# Editing a minibinder against a Streptomyces zinc-finger protein

Target sequence: MHEPRADSRPHRSPRAESIAAQLAALTGSTPRLSVGAGRTRIETDLPPVLSDAGRHMLYATLASADDYGHEPDGGYIWVELHTRLPDPGALTSEQLQGLACAWCGARLYTCRSIGTIQLRPGLNGQLAETAELMVCSPVCATRHP

Starting binder sequence: SRYLTREEAHELVEEVVEEYADEEIAERALEFAKAFFDNIYEFFGEDEVKIDEDDVREAVRQTIEYLRQ

Predicted structure:
Amino acid sequence: MHEPRADSRPHRSPRAESIAAQLAALTGSTPRLSVGAGRTRIETDLPPVLSDAGRHMLYATLASADDYGHEPDGGYIWVELHTRLPDPGALTSEQLQGLACAWCGARLYTCRSIGTIQLRPGLNGQLAETAELMVCSPVCATRHP
Amino acid sequence: SRYLTREEAHELVEEVVEEYADEEIAERALEFAKAFFDNIYEFFGEDEVKIDEDDVREAVRQTIEYLRQ
């Protein structure tokens, strides 16, 4: 039985592309995207002056992300997008082992990570038990972007 | 300047995209720009949004420029 082959190529979701376009429109700068397993970070430089409308729109864009911040010393802002992960109680053993797609349940051949879930919390000095979830690459029909 | 409703912003987005976007990017430009303004109106509430025609035109133009890269 062959282990699935991880696809390490960057994957940019439509949500990430939309937010990057919004930030470009607001700042006039090209955002920088860093794609990891289950996380996408988008950084963009702020112009020296934003109009009141520009700040208004920027706050709405930042709030649409999963996390955001401002790095004043570097003169940039950042957002992070997190892939929504399935509930562990809804997954089969094969999905928890990274052998089957966490979304559609199909046996994996080429796959990519969508992140790590917690199976049991850390308690009384014990480390949390976790599982890295894998999905189809390219994306399966069950997953909407 | 007069502030636009969500519907007026959407109509203007359509006009600007039709006028300036290449056929290859028009569908994406429309999708991204409409989602951008939907997010703004949903975040602040319809009555609190202070966006005029010039704001919409500039945001759509910048979106199109981004997509041309």
């Amino acid at each position: 039985m062959h282990e699935p082959r991880a696809d390490s190529r960057p994957h940019r979701s439509p949500r990430a592309e939309s937010i990057a376009a919004q930030l470009a429109a607001l700042t006039g700068s090209t955002p920088r995207l860093s794609v990891g397993a289950g996380r996408t970070r988008i950084e963009t430089d702020l112009p020296p002056v934003l109009s009141d409308a520009g700040r208004h729109m920027l706050y709405a864009t930042l709030a649409s992300a999963d996390d955001y911040g401002h790095e004043p010393d570097g003169g940039y802002i950042w957002v992070e997008l997190h892939t929504r992960l399935p509930d562990p109680g809804a997954l089969t053993s094969e999905q928890l082992q990274g052998l089957a797609c966490a979304w559609c349940g199909a046996r994996l051949y080429t796959c990519r990570s969508i992140g790590t879930i917690q199976l049991r919390p850390g308690l009384n000095g014990q480390l949390a038990e976790t599982a890295e979830l894998m999905v189809c690459s390219p994306v399966c029909a069950t997953r909407h972007p | 300047s007069r502030y636009l409703t969500r519907e007026e912003a959407h109509e203007l987005v359509e006009e600007v995209v039709e006028e300036y976007a290449d056929e290859e990017i028009a569908e994406r430009a429309l999708e991204f720009a409409k989602a951008f303004f939907d997010n703004i109106y949903e975040f602040f509430g319809e009555d609190e949004v202070k966006i005029d025609e010039d704001d919409v035109r500039e945001a759509v133009r910048q979106t199109i420029e981004y997509l041309r890269q």

The target is a Streptomyces protein, or one domain of it, annotated as containing an elongation factor G-binding protein C-terminal treble-clef zinc-finger domain. The site lies mainly on two helical stretches, from Pro14 to Leu26 and from Ala53 to Ser64, which mix alanines and larger nonpolar residues with polar ones. The binder has 69 residues and starts without a reliable placement on the target.

All structures and changes in binding described here are computed, not measured. Each round edits the best design so far and is compared with it.

## Positions along the binder's helices

Round 1. The predicted consequence of Phe43Ile + Ile51Tyr is weaker binding. The edits remove an aromatic ring from helix 2 and add one to the following loop. Neither design docks convincingly, so contacts cannot explain the loss.

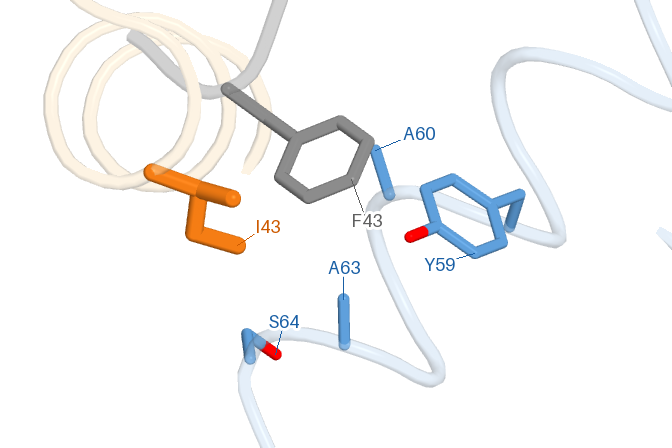
Phe43Ile near target Tyr59, Ala60, Ala63 and Ser64, with the old side chain gray, the new one orange and target residues blue. Each close-up shows one of several predicted models, with close polar atoms joined by dashes; a bond that most other predictions lack is treated as absent in the text.

Round 2. Following Phe43Lys + Gln62Val, predicted affinity decreases relative to the best design so far, still the starting one. Helix 2 gains a charge and helix 3 loses an amide. The placement stays uncertain, and the two effects cannot be separated.

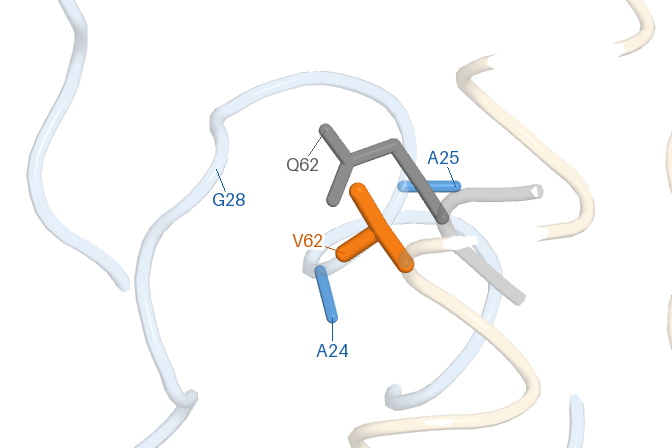
Gln62Val with target Ala24, Ala25 and Gly28.

Round 3. The Asn39Gln + Tyr66Met variant's computed affinity falls. It has a longer amide in helix 2 and a flexible chain in place of a ring in helix 3, but no dependable contacts to interpret.

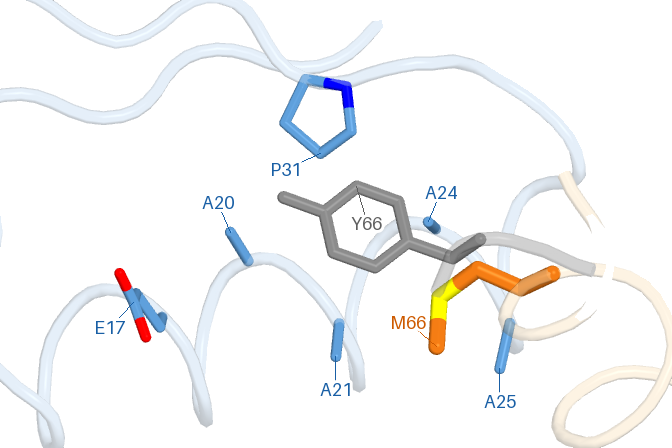
Tyr66Met with target Glu17, Ala20, Ala21, Ala24 and Pro31.

Round 4. Phe32Glu + Phe43Ile is expected to leave the binder less able to bind. Helix 2 loses two rings and gains a negative charge. Having less nonpolar surface to bury may be the cost, although no settled complex supports that inference.

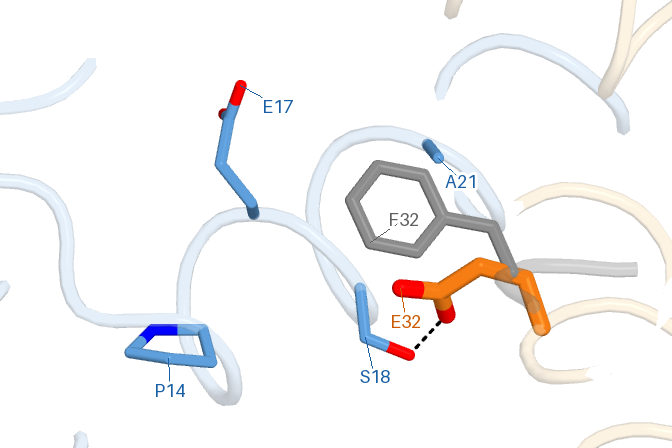
Phe32Glu with target Pro14, Glu17, Ser18 and Ala21.

Round 5. The Arg28Phe + Ala35Tyr variant, set against the best design so far, is a weaker binder in the prediction. Two added rings on helix 2 leave the docking unresolved, so extra aromatic surface is not enough in itself.

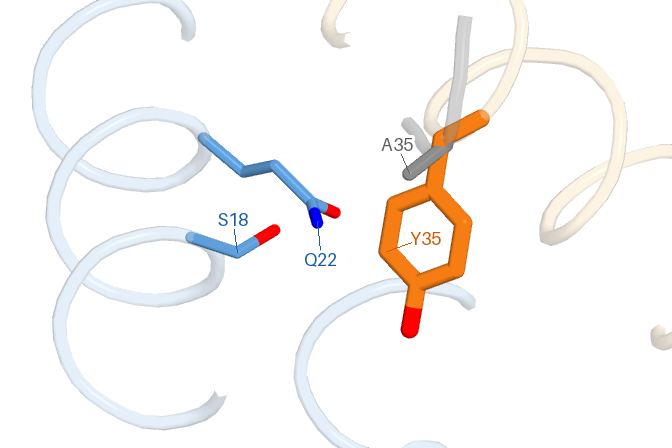
Ala35Tyr with target Ser18 and Gln22.

Round 6. With Phe37Leu + Asp55Thr, the modelled hold on the target is neither tighter nor looser. Shrinking a nonpolar side chain in helix 2 and removing a charge from helix 3 yields no defined interface, and the edits are not kept.

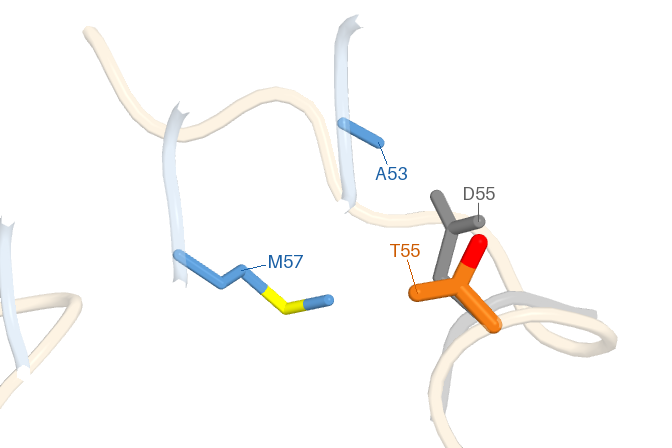
Asp55Thr with target Ala53 and Met57.

## The C-terminal ends of helices 2 and 3

Round 7. The predicted consequence of Tyr66Gln is weakened binding. As a lone edit, it shows that tyrosine is preferred to a polar amide at this helix 3 position, even though the binder's placement remains unclear.

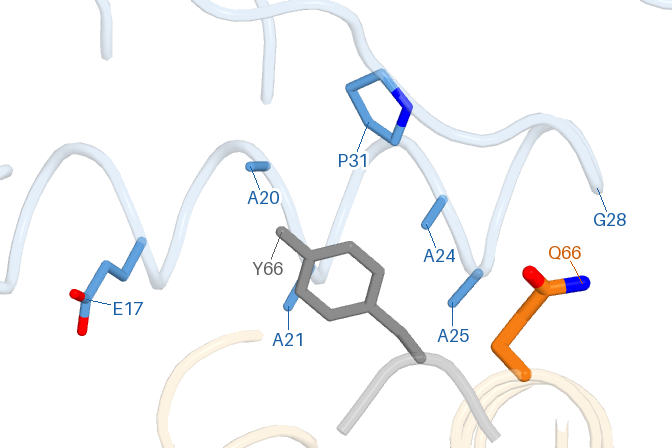
Tyr66Gln with target Ala20, Ala21, Ala24 and Pro31.

Round 8. After Phe43Met + Phe44Tyr, computed affinity decreases. These neighbours in helix 2 exchange a ring for a flexible chain and add a hydroxyl, respectively. Again there are no trustworthy contacts to account for the result.

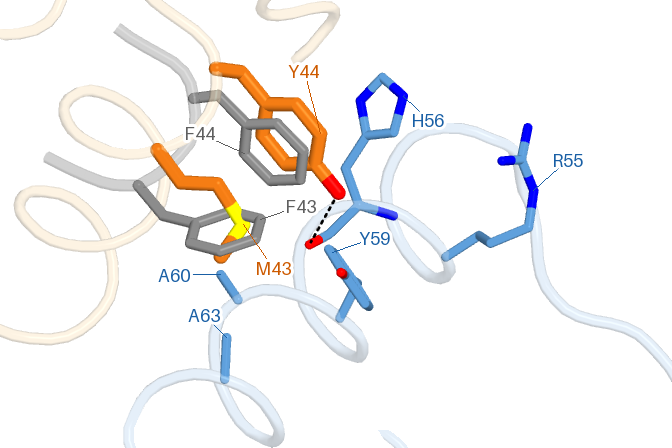
Phe43Met + Phe44Tyr with target Arg55, His56, Tyr59, Ala60 and Ala63.

Round 9. The Tyr66Ile variant's predicted affinity drops, and its docking is still undefined. Isoleucine joins glutamine and methionine in faring worse here, which suggests that the position benefits from tyrosine's broad ring more than from hydrophobicity alone.

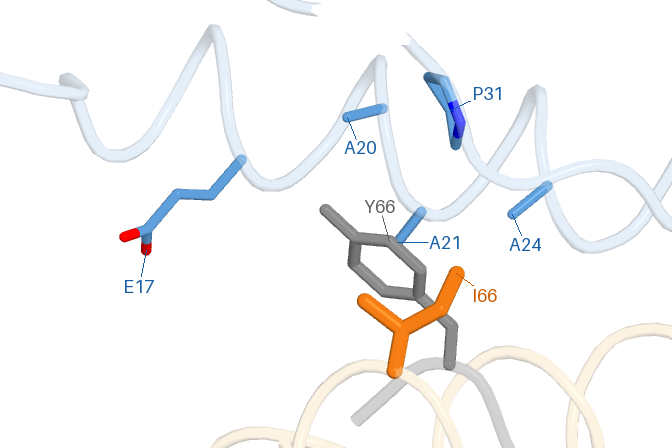
Tyr66Ile with target Glu17, Ala20, Ala21, Ala24 and Pro31.

Round 10. Phe44Tyr is expected to leave the binder far better able to bind, and it becomes the best design so far. The binder now takes a defined position, with Tyr44 lying against target His56 and hydrogen bonding to its backbone. The added hydroxyl plausibly helps fix one orientation while the ring keeps its nonpolar surface. The same edit was present in round 8, so Phe43Met cancels the benefit in that background.

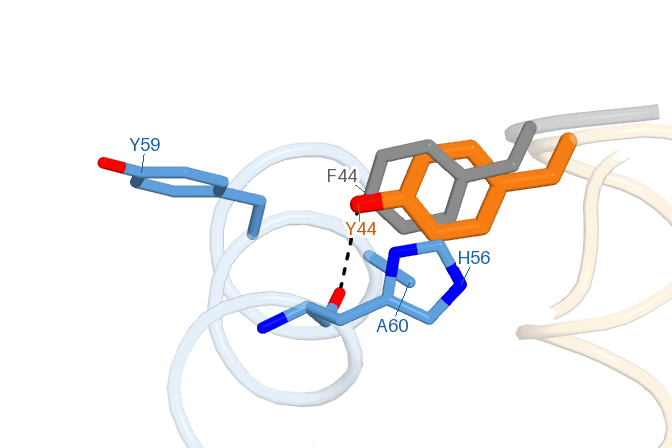
Phe44Tyr with target His56, Tyr59 and Ala60.

## The face of helix 2

Round 11. The Phe32Asp + Asn39Phe variant, set against the Tyr44 design, is predicted to be a far weaker binder. Binder Phe32 had rested on target Glu17, Ser18 and Ala21, and binder Asn39 had hydrogen bonded to the backbone of target Ala60. After the edits, the defined placement is lost. Aspartate may be repelled by Glu17, and phenylalanine cannot replace the amide's bond; either could be responsible.

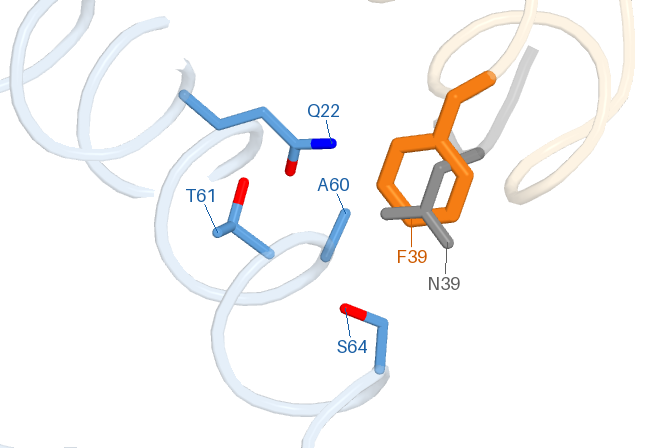
Asn39Phe with target Gln22, Ala60, Thr61 and Ser64.

Round 12. With Phe36Asp + Phe43Leu, the modelled hold is far looser. Binder Phe36 had nestled among target Gln22, Leu26 and Met57, while binder Phe43 covered target Ala60 and Ala63. The variant no longer docks reliably. Burying a carboxylate beside leucine and methionine is a likely penalty, though the pair does not isolate it.

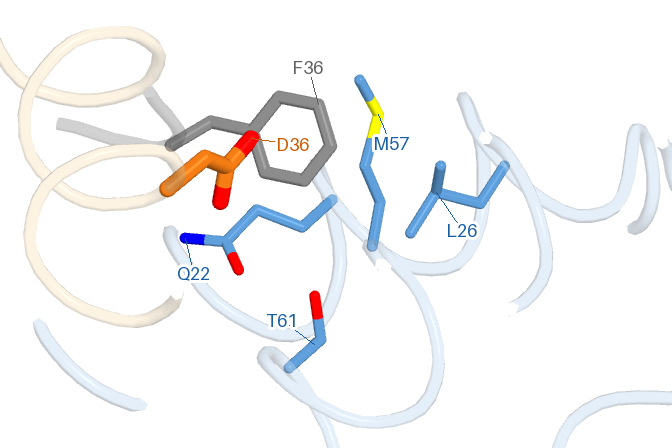
Phe36Asp with target Gln22, Leu26, Met57 and Thr61.

Round 13. The predicted consequence of Ala35Val is essentially unchanged binding. Binder Ala35 only grazes target Ser18, and valine brushes both Ser18 and Gln22. Binder Asp55 also gains a contact with target Ala53. Position 35 appears too peripheral for the extra carbons to matter, and alanine stays.

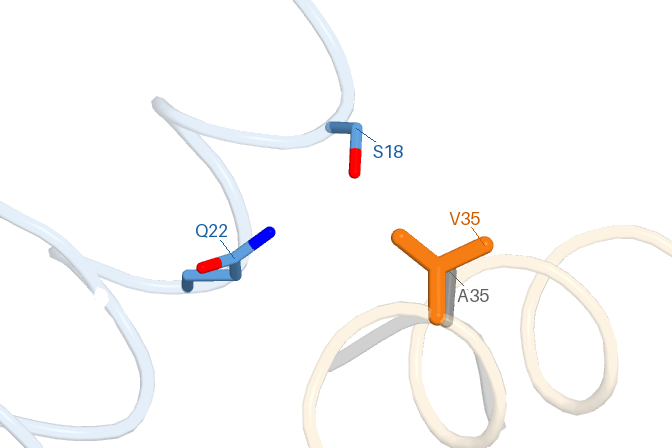
Ala35Val with target Ser18 and Gln22.

Round 14. Following Phe36Leu + Phe43Met, predicted affinity increases, and both edits are carried forward. Binder Leu36 keeps the ring's contacts with target Gln22, Leu26 and Met57. Binder Met43 lies on target Tyr59 and Ala60, where phenylalanine had met Ala60 and Ala63.

The surroundings shift too. Binder Phe37 reaches target Met57, and binder Asn39 trades its bond to the target Ala60 backbone for one to Gln22, while still touching Ala60. Hydrogen bonds to target His56 from binder Tyr44 and the Lys50 backbone disappear. Slimmer side chains may let the helix seat better, but neither edit can take sole credit. Given round 8, the effect of Met43 seems to depend on its context.

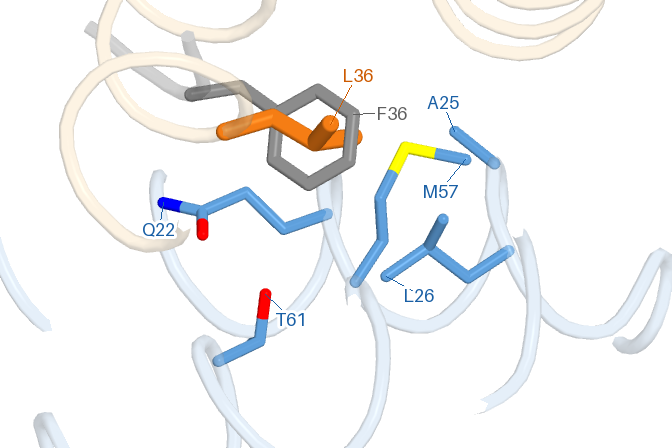
Phe36Leu with target Gln22, Ala25, Leu26, Met57 and Thr61.

Round 15. The Ala35Asp + Met43Leu variant's computed affinity is maintained, and the edits are not adopted. Binder Asp35 turns a glancing contact into a hydrogen bond with target Ser18, and binder Leu43 meets the same target Tyr59 and Ala60 as methionine. An exposed bond may gain little over one to water. The apparent tolerance of Leu43 also points toward Asp36 as the main problem in round 12, although the backgrounds differ.

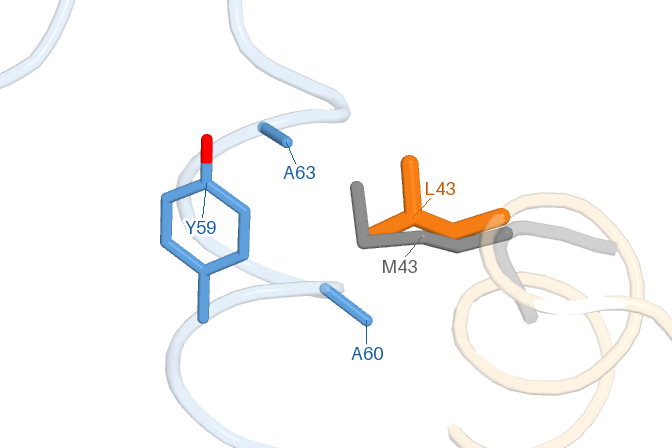
Met43Leu with target Tyr59, Ala60 and Ala63.

## The connecting loop and its flanking helices

Round 16. Val49Ala is expected to leave the binder about as able to bind, so valine is retained. This loop residue had no consistent contact with the target. In the variant, the backbones of binder Ala49 and Glu48 hydrogen bond to target His56, and binder Tyr44 regains its bond to the His56 backbone. Binder Ile40, however, loses its contact with His56, so the polar gains may be offset by poorer packing.

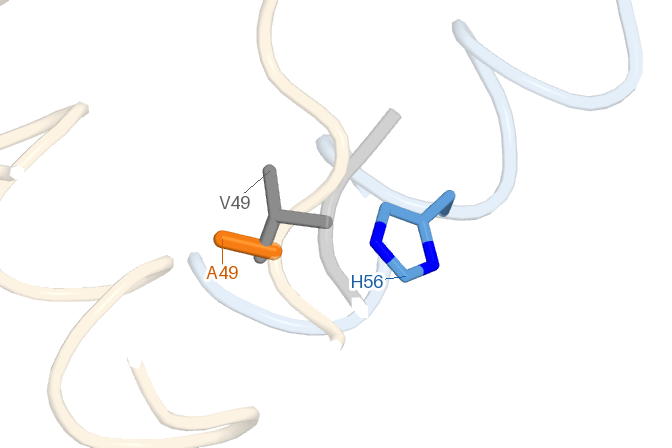
Val49Ala with target His56.

Round 17. The Ile40Gln + Gln69His variant, set against the best design so far, is a far weaker binder in the prediction. Binder Ile40 had lain against target His56 and Met57. Glutamine still touches Met57 and bonds to the His56 backbone, and binder Tyr44 recovers its own bond there. At the binder's C terminus, His69 loses the hydrogen bond that glutamine made to target Thr30. The cause could be a polar group in a nonpolar contact, the lost terminal bond, or both.

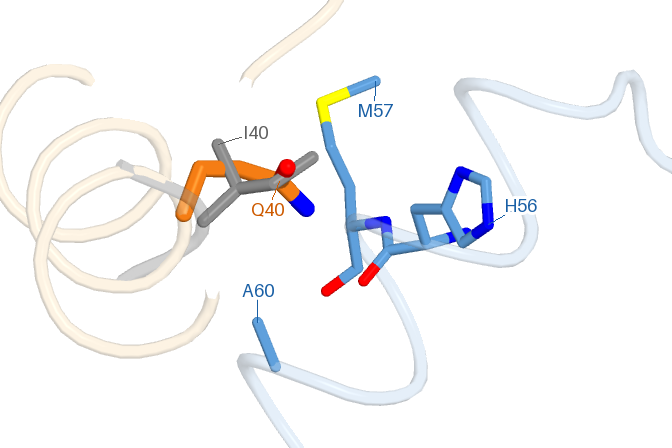
Ile40Gln with target His56, Met57 and Ala60.

Round 18. With Phe32Tyr + Thr63Ile, the modelled hold is tighter, and both edits are kept. Binder Tyr32 still rests on target Glu17 and Ser18 and adds a hydrogen bond to Glu17, while giving up contact with Ala21. In binder helix 3, Ile63 now sits against target Ala21, where threonine had only skimmed Ala25. Binder Leu67 also reaches target Glu17. A hydroxyl suits the acid and a hydrocarbon suits the alanine, but their separate contributions are unknown.

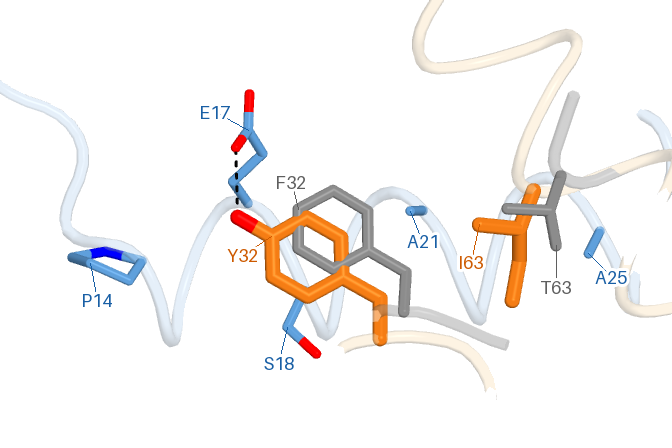
Phe32Tyr + Thr63Ile with target Pro14, Glu17, Ser18, Ala21 and Ala25.

## The resulting interface

The best design overall carries Phe32Tyr + Phe36Leu + Phe43Met + Phe44Tyr + Thr63Ile. It is predicted to bind far better than the starting design, with a confidently modelled interface.

Final binder sequence: SRYLTREEAHELVEEVVEEYADEEIAERALEYAKALFDNIYEMYGEDEVKIDEDDVREAVRQIIEYLRQ

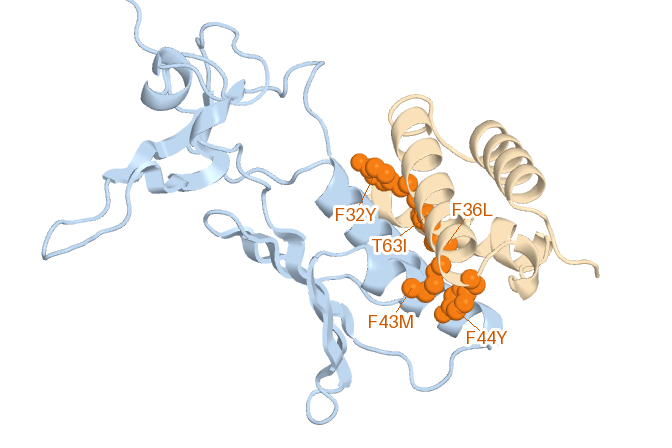
The final complex, with the target pale blue, the binder pale orange and side chains that differ from the start as orange spheres.

## What the predictions favor

The predictions favor a nonpolar centre on the binder. Leu36, Phe37, Ile40 and Ile51 gather around target Met57, with Leu36 also reaching Leu26. Beside them, binder Met43 covers target Ala60, where leucine also appears acceptable. Tyrosine at binder position 44, against target His56, gives the clearest single gain, although its hydrogen bond does not persist in the final model.

On binder helix 3, the models favor nonpolar surface over the target's alanines. Ile63 meets Ala21, Gln62 lies on Ala25, and the broad ring of Tyr66 spans Ala20, Ala21, Ala24 and Pro31. Polar groups serve where they have matching partners: binder Arg28 forms a salt bridge and Tyr32 a hydrogen bond with target Glu17, and binder Asn39 bonds to target Gln22.

The predictions argue against replacing binder Tyr66. With less certainty, because the edits came in pairs, they also disfavor acids at binder positions 32 and 36, a bulky ring at 39 and a polar side chain at 40. Extra hydrogen bonds from binder position 35 or the loop backbone bring no net predicted gain, so the nonpolar contacts should not be traded for them.